User: The target is a thioredoxin family protein from Gudongella. Its site spans helices, strands and loops, mixing hydrophobic and polar residues.

Target sequence: MEESRIFWIKDQTELDEFSARGRFILYFSSKGCNVCHSVFPKLIQLLKDHPIDIGRIDVDDSKKLAGQSLIFSIPTIIIFDEGREIHRESRFIDFLGLERLFSIMFQ

Starting nanobody, numbered sequentially along its chain: DVQLQESGGGSVQAGGSLTLSCTASGLNISRNPMGWYRQAPGKERELIATIGVGGNTDYKDSVQGRFIITRDNTGDNTKSTVTLQMNRLKPEDTAVYYCNTGNILTGTNTWGQGTRVTVSS

Predicted complex (target, then binder):
């Protein structure tokens, strides 16, 4: 069964275990962020044909992880391939651009 | 081991400009997200500008339109730099300025000594 799996990441240990995947997404958000609640379902829909696991990080619960990732605003989507960050977007997500990026990644 | 070197600070009158530079060893700046922070006397260090691997930038509202973060990837890979061009400087911009990476997978908590910027009235 190929679908995106969602993991909540609270600290560096959980991040290290999750990042062993090599290809994954980190999604930074907070409980009070309405835009974050509307963006996440759109991201999931975009990955329907190209499943990739998503690590969710709450910036209020995991301030060290947010600070170490240069998280300036939320939501923030960071895309990793081959263990390396290849793209990030914050606040106003360009879903058309993300669609093109995912199309290239899964070729 | 990541080592960071900030430079370009100094004293300037209000309304003036300065350009800060950041180099790193143990890290390829062109392949990593980078950010500028500042710490004013008696205050906590704050993130003010970021540049992602793909070139996307973001700024704190207080510096938006006055500060420009750029990355120079031209030439030799070992000479990549990140700069912060600071225009229309105000006394409130007086701080020590630091650069660092947002590559959470390398796990660096190392900060350089920073570069001091003093803006006089």
């Amino acid at each position: 069964m190929e679908e995106s799996r969602i993991f909540w990441i609270k600290d560096q240990t959980e991040l290290d275990e999750f990042s062993a995947r090599g290809r994954f997404i980190l999604y930074f958000s907070s409980k009070g962020c309405n835009v974050c609640h509307s963006v996440f379902p759109k991201l999931i829909q975009l990955l329907k044909d190209h499943p990739i696991d998503i690590g969710r990080i709450d910036v209020d619960d995991s301030k060290k992880l947010a600070g170490q990732s240069l998280i300036f605003s939320i939501p923030t989507i960071i895309i990793f391939d081959e263990g390396r960050e290849i793209h990030r977007e914050s606040r106003f997500i360009d879903f058309l651009g993300l669609e093109r990026l995912f199309s290239i990644m899964f070729q | 081991d990541v080592q960071l070197q900030e430079s370009g600070g100094g004293s300037v009158q209000a309304g003036g400009s300065l350009t800060l530079s950041c180099t790193a060893s143990g890290l390829n700046i062109s392949r990593n997200p980078m950010g500028w922070y500042r710490q004013a006397p008696g205050k906590e260090r704050e993130l003010i500008a970021t540049i992602g691997v793909g070139g996307n930038t973001d700024y704190k509202d207080s510096v938006q339109g006055r500060f420009i973060i750029t990355r120079d990837n031209t030439g030799d890979n070992t000479k990549s730099t990140v700069t912060l061009q600071m225009n229309r400087l105000k006394p409130e911009d007086t701080a020590v300025y630091y650069c660092n990476t947002g590559n959470i997978l390398t796990g660096t908590n190392t900060w350089g000594q920073g570069t001091r910027v003093t803006v006089s009235s």

How do they meet?

Advisor: All structures and outcomes here are computed predictions, not experimental measurements. In CDR3, Ile104 and Leu105 cover a hydrophobic patch that includes target Leu15, Phe24 and Phe80. Framework residues rest on target Leu70 and Phe72, and CDR2's Asp58 forms a salt bridge with target Arg91.

User: What happens with the nanobody edits Gly52 to Leu and Asp58 to Asn?

Advisor: The model finds binding less likely, with no reliable pose. Added CDR2 bulk or loss of the charge facing target Arg91 could be responsible.

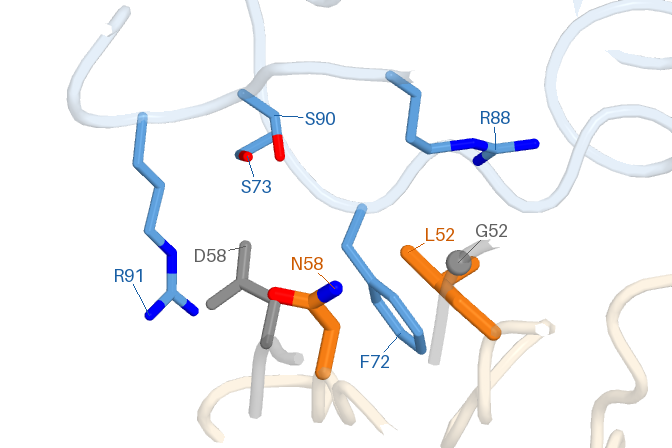
Asp58 to Asn and Gly52 to Leu near target Phe72 and Arg91, with old side chains gray, new ones orange and target residues blue. Each close-up shows one of several predicted models, with close polar atoms joined by dashes; the text goes by what most predictions agree on, which may be fewer bonds.

User: And Ile104 to Pro?

Advisor: Binding becomes much more likely, by the model, making this the incumbent, the design later edits build on. Isoleucine lies against target Leu15, Leu65 and Gln68; proline meets target Ser69 and Phe80 and forms a backbone hydrogen bond to Gln68. Binder Leu105 gains one to target Gln12. The rigid ring may shape CDR3 favorably.

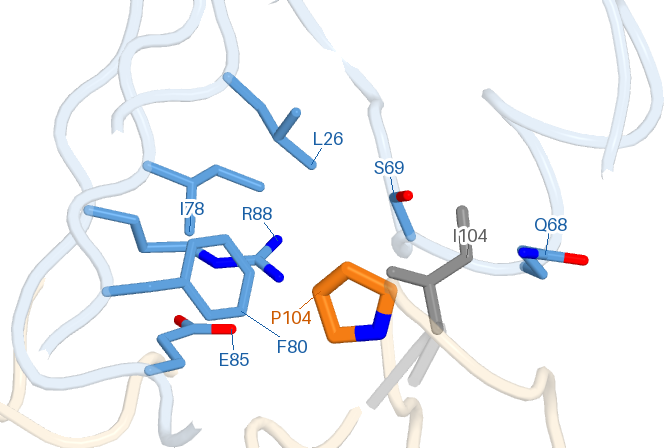
Ile104 to Pro beside target Gln68, Ser69 and Phe80.

User: What about Pro33 to Val, Asn56 to Leu, Tyr59 to Glu and Pro104 to Ser?

Advisor: Predicted binding is far less likely. Ser104 adds hydrogen bonds but leaves target Phe80, and position 56 loses its bond to target Arg88's backbone. The new polar contacts apparently fail to compensate.

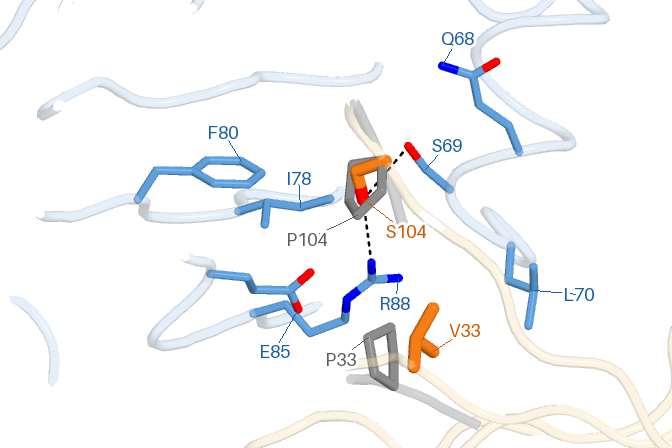
Pro104 to Ser and Pro33 to Val near target Ser69, Phe80 and Arg88.

User: Met34 to Leu with Pro104 to Tyr?

Advisor: This pair is less likely to bind, by the model. Tyrosine keeps proline's packing partners and hydrogen-bonds to target Glu85 and Gln12, but binder Leu105 loses its own bond to Gln12, suggesting a shifted loop. Position 34 stays peripheral.

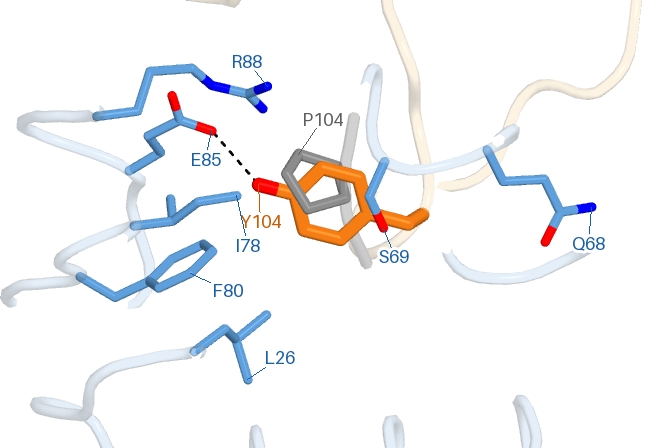
Pro104 to Tyr beside target Gln68, Phe80 and Glu85.

User: Pro104 to Ser with Leu105 to Glu?

Advisor: The modelled chance of binding drops sharply. Glu105 trades hydrophobic contacts, including target Phe24 and Phe80, for a salt bridge with target Arg84, while Ser104 has no stable partner. Charge seems a poor substitute for nonpolar packing here.

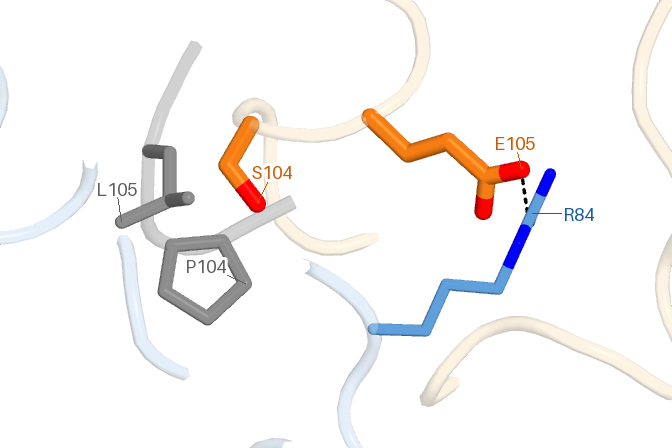
Leu105 to Glu and Pro104 to Ser with target Arg84, the old binder overlaid on the new pose.

User: How about Arg31 to Met, Thr50 to Leu, Asp58 to His and Tyr59 to Gln?

Advisor: Binding is much less likely in the model, which cannot place the nanobody reliably. Replacing Asp58, which touches target Phe72 and hydrogen-bonds to Ser73, is one possible cause.

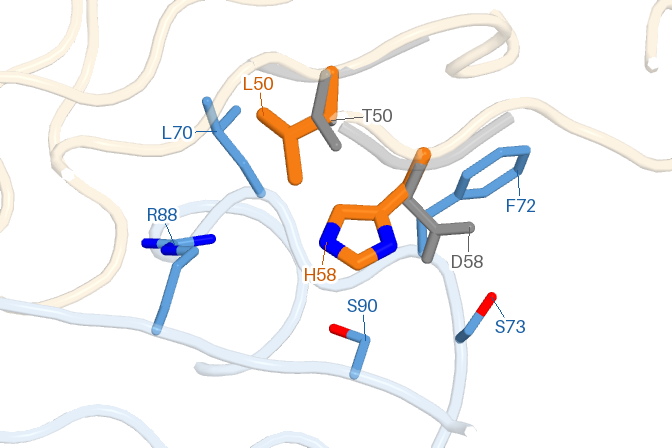
Asp58 to His and Thr50 to Leu, overlaid on the earlier pose near target Leu70, Phe72 and Ser73.

User: Ile29 to Val and Val53 to Pro?

Advisor: By the model, this design is more likely to bind, and it becomes the incumbent. Position 29 makes no lasting contact, and position 53 rests on target Glu85 either way. Binder Asn56 gains packing against target Arg88, though two contacts elsewhere lapse. Proline may steady CDR2, but neither edit is isolated.

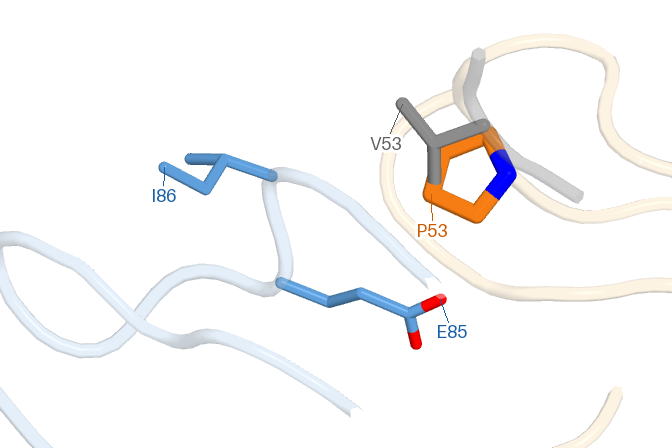
Val53 to Pro beside target Glu85 and Ile86.

User: Pro33 to Tyr alone?

Advisor: That makes predicted binding far less likely, leaving no dependable pose. This CDR1 proline fits against target Leu70 and Arg88, where a large aromatic ring probably lacks room.

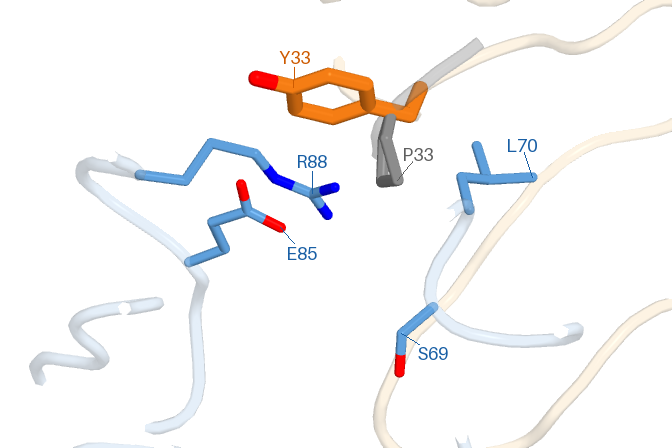
Pro33 to Tyr near target Leu70 and Arg88.

User: Met34 to Ala, Asp58 to Arg, Pro104 to Arg and Gly107 to Asn?

Advisor: The model rates binding much less likely and settles on no pose. The arginines replace residues contacting target Phe72 and Phe80, and might be repelled by target Arg88 and Arg91.

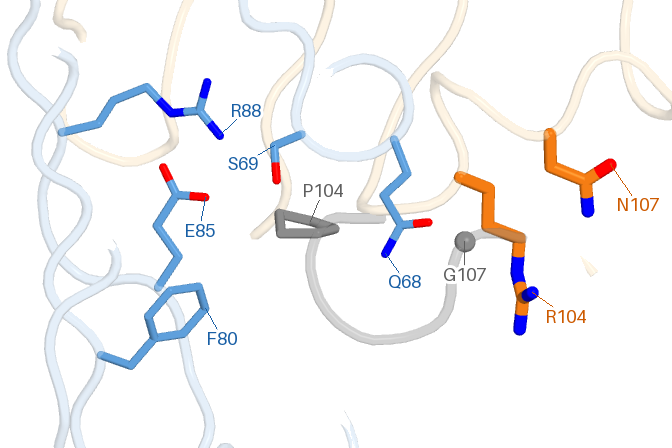
Pro104 to Arg and Gly107 to Asn, overlaid on the earlier pose near target Gln68 and Phe80.

User: Gly35 to Phe, Gly52 to Val, Pro104 to Arg and Asn109 to Val?

Advisor: Computed binding is far less likely, and the pose is uncertain. Both glycines skim the target, so larger residues could crowd it, while arginine would bring charge toward target Phe80.

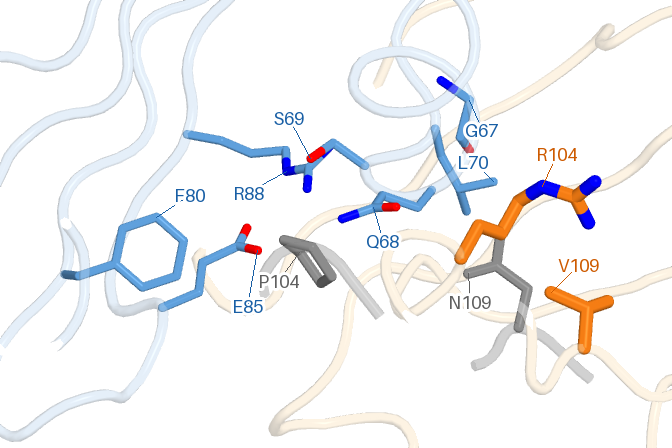
Pro104 to Arg and Asn109 to Val, overlaid on the earlier pose near target Gln68 and Phe80.

User: What of Arg31 to Tyr, Pro33 to Ser, Asn103 to Ser and Gly107 to Met?

Advisor: This variant is predicted to be much less likely to bind. Ser33 swaps packing for hydrogen bonds to target Glu85 and Arg88, and Ser103 keeps the backbone bond to target Gln68. Binder positions 33 and 37 both release target Leu70, which may outweigh the gains.

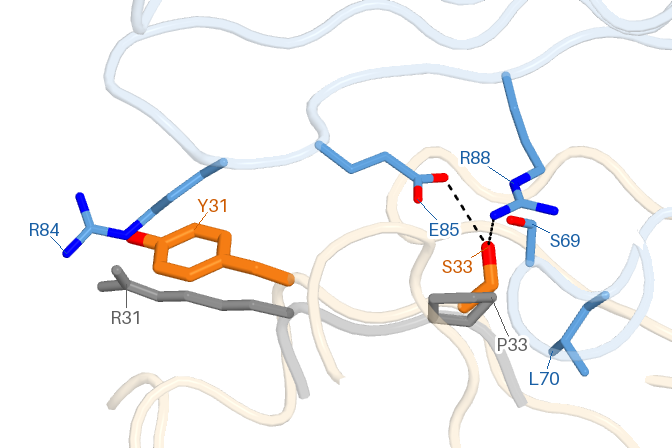
Pro33 to Ser and Arg31 to Tyr near target Arg84, Glu85 and Arg88.

User: Leu105 to Gly?

Advisor: The likelihood of binding falls steeply in the model. Leucine's packing against target Ser19, Phe24 and Phe80 disappears, as do backbone bonds from positions 104 and 105. Its hydrophobic side chain probably anchors the loop.

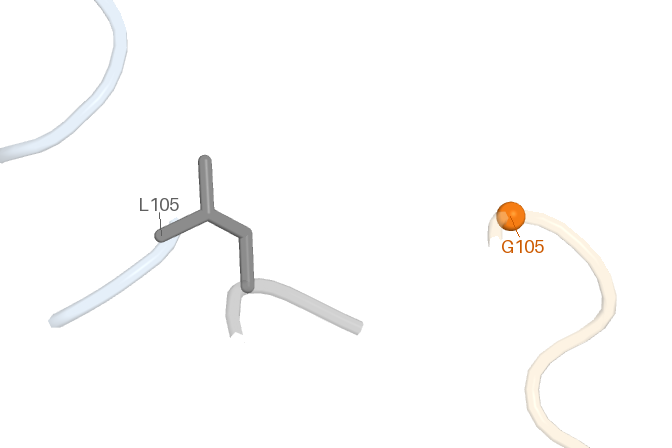
Leu105 to Gly, the old binder overlaid on the new pose, with no target residue close enough to draw.

User: Pro33 to Thr, Asn56 to Ile, Asn100 to Gln and Gly107 to Ser?

Advisor: Together they make modelled binding far less likely. Thr33 and Ser107 add hydrogen bonds, but binder positions 31, 53 and 56 lose packing against target Arg84, Glu85 and Arg88, respectively. That edge may loosen.

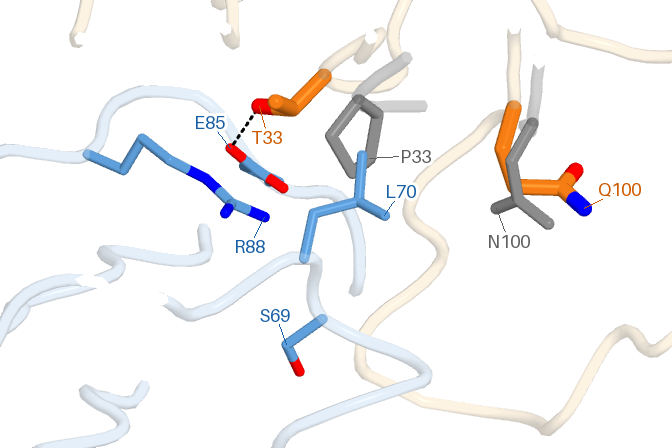
Pro33 to Thr and Asn100 to Gln near target Leu70, Glu85 and Arg88.

User: Pro53 to Val with Pro104 to Leu?

Advisor: Binding is much less likely, the model predicts. Leu104 reaches target Leu15 and Leu26 but leaves Phe80, and binder Asn103 loses its backbone bond to target Gln68. Val53 still touches target Glu85, yet binder Asn56 stops packing against Arg88, so either loop could contribute.

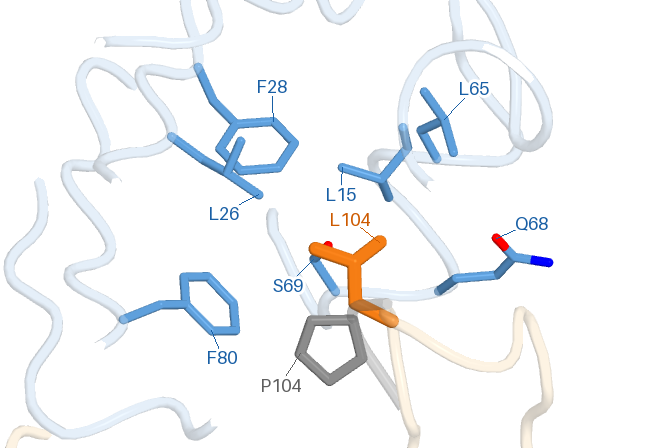
Pro104 to Leu among target Leu15, Leu26 and Ser69.

User: Arg31 to Leu, Gly52 to Phe, Pro53 to Val and Pro104 to Ile?

Advisor: This trial leaves predicted binding far less likely. Ile104 reaches target Leu15 and Leu65, but binder Asn103 again loses its backbone bond. Phe52 meets target Arg88 while binder Pro33 and Asn56 lose their packing there, suggesting the ring displaces them.

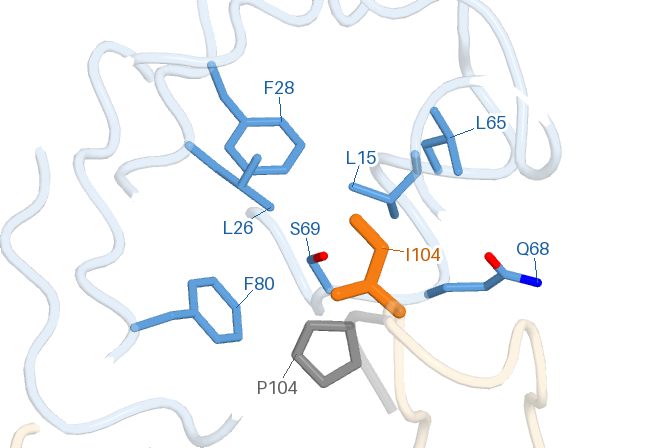
Pro104 to Ile among target Leu15, Leu65 and Gln68.

User: Pro33 to Tyr, Pro104 to Asn, Thr106 to Leu and Gly107 to Leu?

Advisor: The model makes binding much less likely and offers no trustworthy pose. Tyr33 does similar harm alone, so this says little about the CDR3 edits near target Gln68.

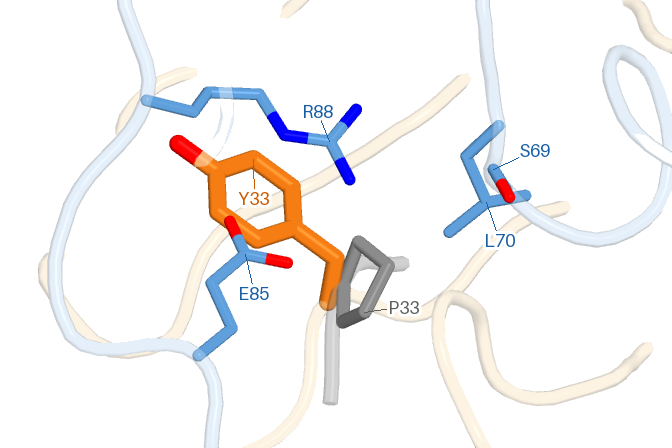
Pro33 to Tyr near target Ser69, Leu70 and Arg88.

User: Arg31 to Leu, Gly52 to Ser, Pro104 to Ile and Thr106 to Leu?

Advisor: This combination is more likely to bind, by the model, and becomes the incumbent. Leu31 touches target Arg84 without arginine's like charge, and Ser52 packs against target Arg88, which glycine only grazes. Ile104 exchanges target Ser69 and Phe80 for Leu15, Leu26 and Leu65, while Leu106 stays marginal. Binder Asn103 keeps its backbone bond, and Gly107 and Asn109 gain hydrogen bonds to target Gln68 and Gly67. Leu31 and Ile104 also appear in the unfavorable Phe52 variant, so their surroundings seem to matter.

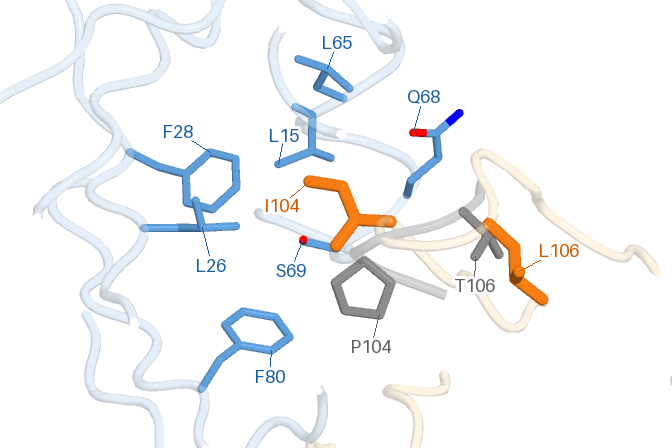
Pro104 to Ile and Thr106 to Leu near target Leu15, Leu26, Leu65 and Gln68.

User: Pro33 to Val and Asn109 to Asp?

Advisor: Modelled binding becomes less likely. Valine keeps proline's contacts and adds target Arg88, but Asp109 loses target Gly67 and Gln68, and binder Tyr37 leaves target Leu70. Aspartate cannot donate a hydrogen bond to a backbone carbonyl, which may contribute.

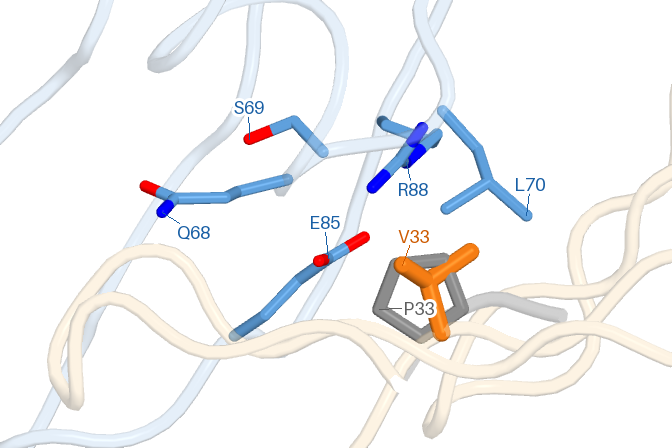
Pro33 to Val beside target Ser69, Leu70 and Arg88.

User: Asn103 to Leu?

Advisor: Binding is far less likely by the model, with no convincing pose. Asn103 bonds to target Gln68 through its backbone, which leucine also has, so the contacts alone don't explain this.

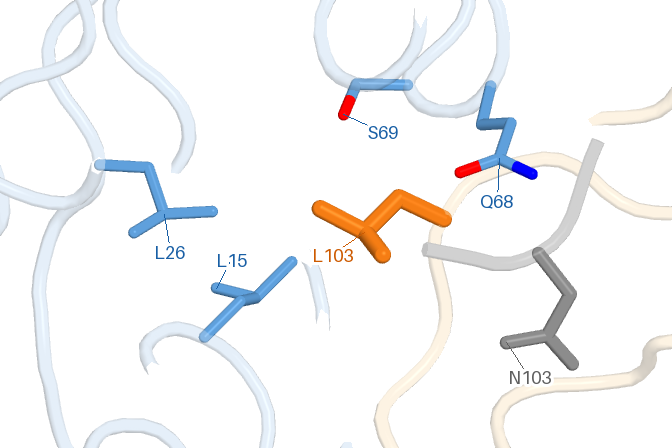
Asn103 to Leu near target Gln68 and Ser69.

User: Which design is best overall, and what does this target want?

Advisor: The incumbent, with Val29, Leu31, Ser52, Pro53 and Leu106 and its original Ile104 restored, is predicted to be far more likely to bind than the start.

Final sequence: DVQLQESGGGSVQAGGSLTLSCTASGLNVSLNPMGWYRQAPGKERELIATISPGGNTDYKDSVQGRFIITRDNTGDNTKSTVTLQMNRLKPEDTAVYYCNTGNILLGTNTWGQGTRVTVSS

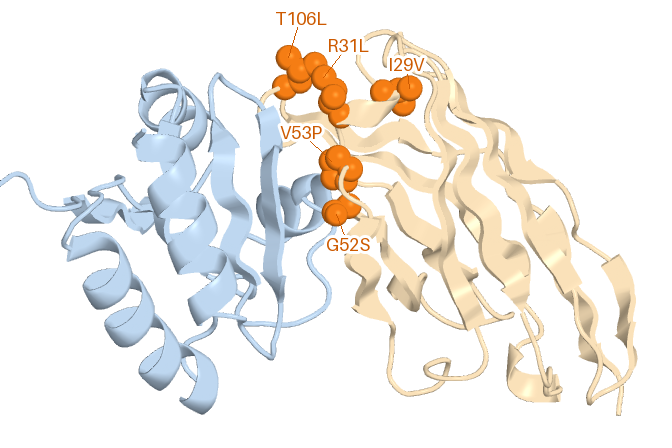
The final complex, target pale blue and binder pale orange, with side chains that differ from the start as orange spheres.

The predictions favor a hydrophobic CDR3 tip: Leu105 against target Phe80, and proline or, in suitable surroundings, isoleucine at 104. Around it, Asn103, Gly107 and Asn109 supply hydrogen bonds to target Gly67 and Gln68.

Elsewhere they favor compact Pro33 and aromatic Tyr37 on target Leu70, with Leu47 and acidic Asp58 at target Phe72, where the aspartate also reaches Ser73 and Arg91. Uncharged Leu31, small Ser52 and rigid Pro53 suit target Arg84, Arg88 and Glu85, though only combined edits support them.

The predictions argue against bulk at 33 or 52, charge at 104 or 105, removing Leu105's side chain, leucine at 103, and trading hydrophobic packing for extra polar contacts.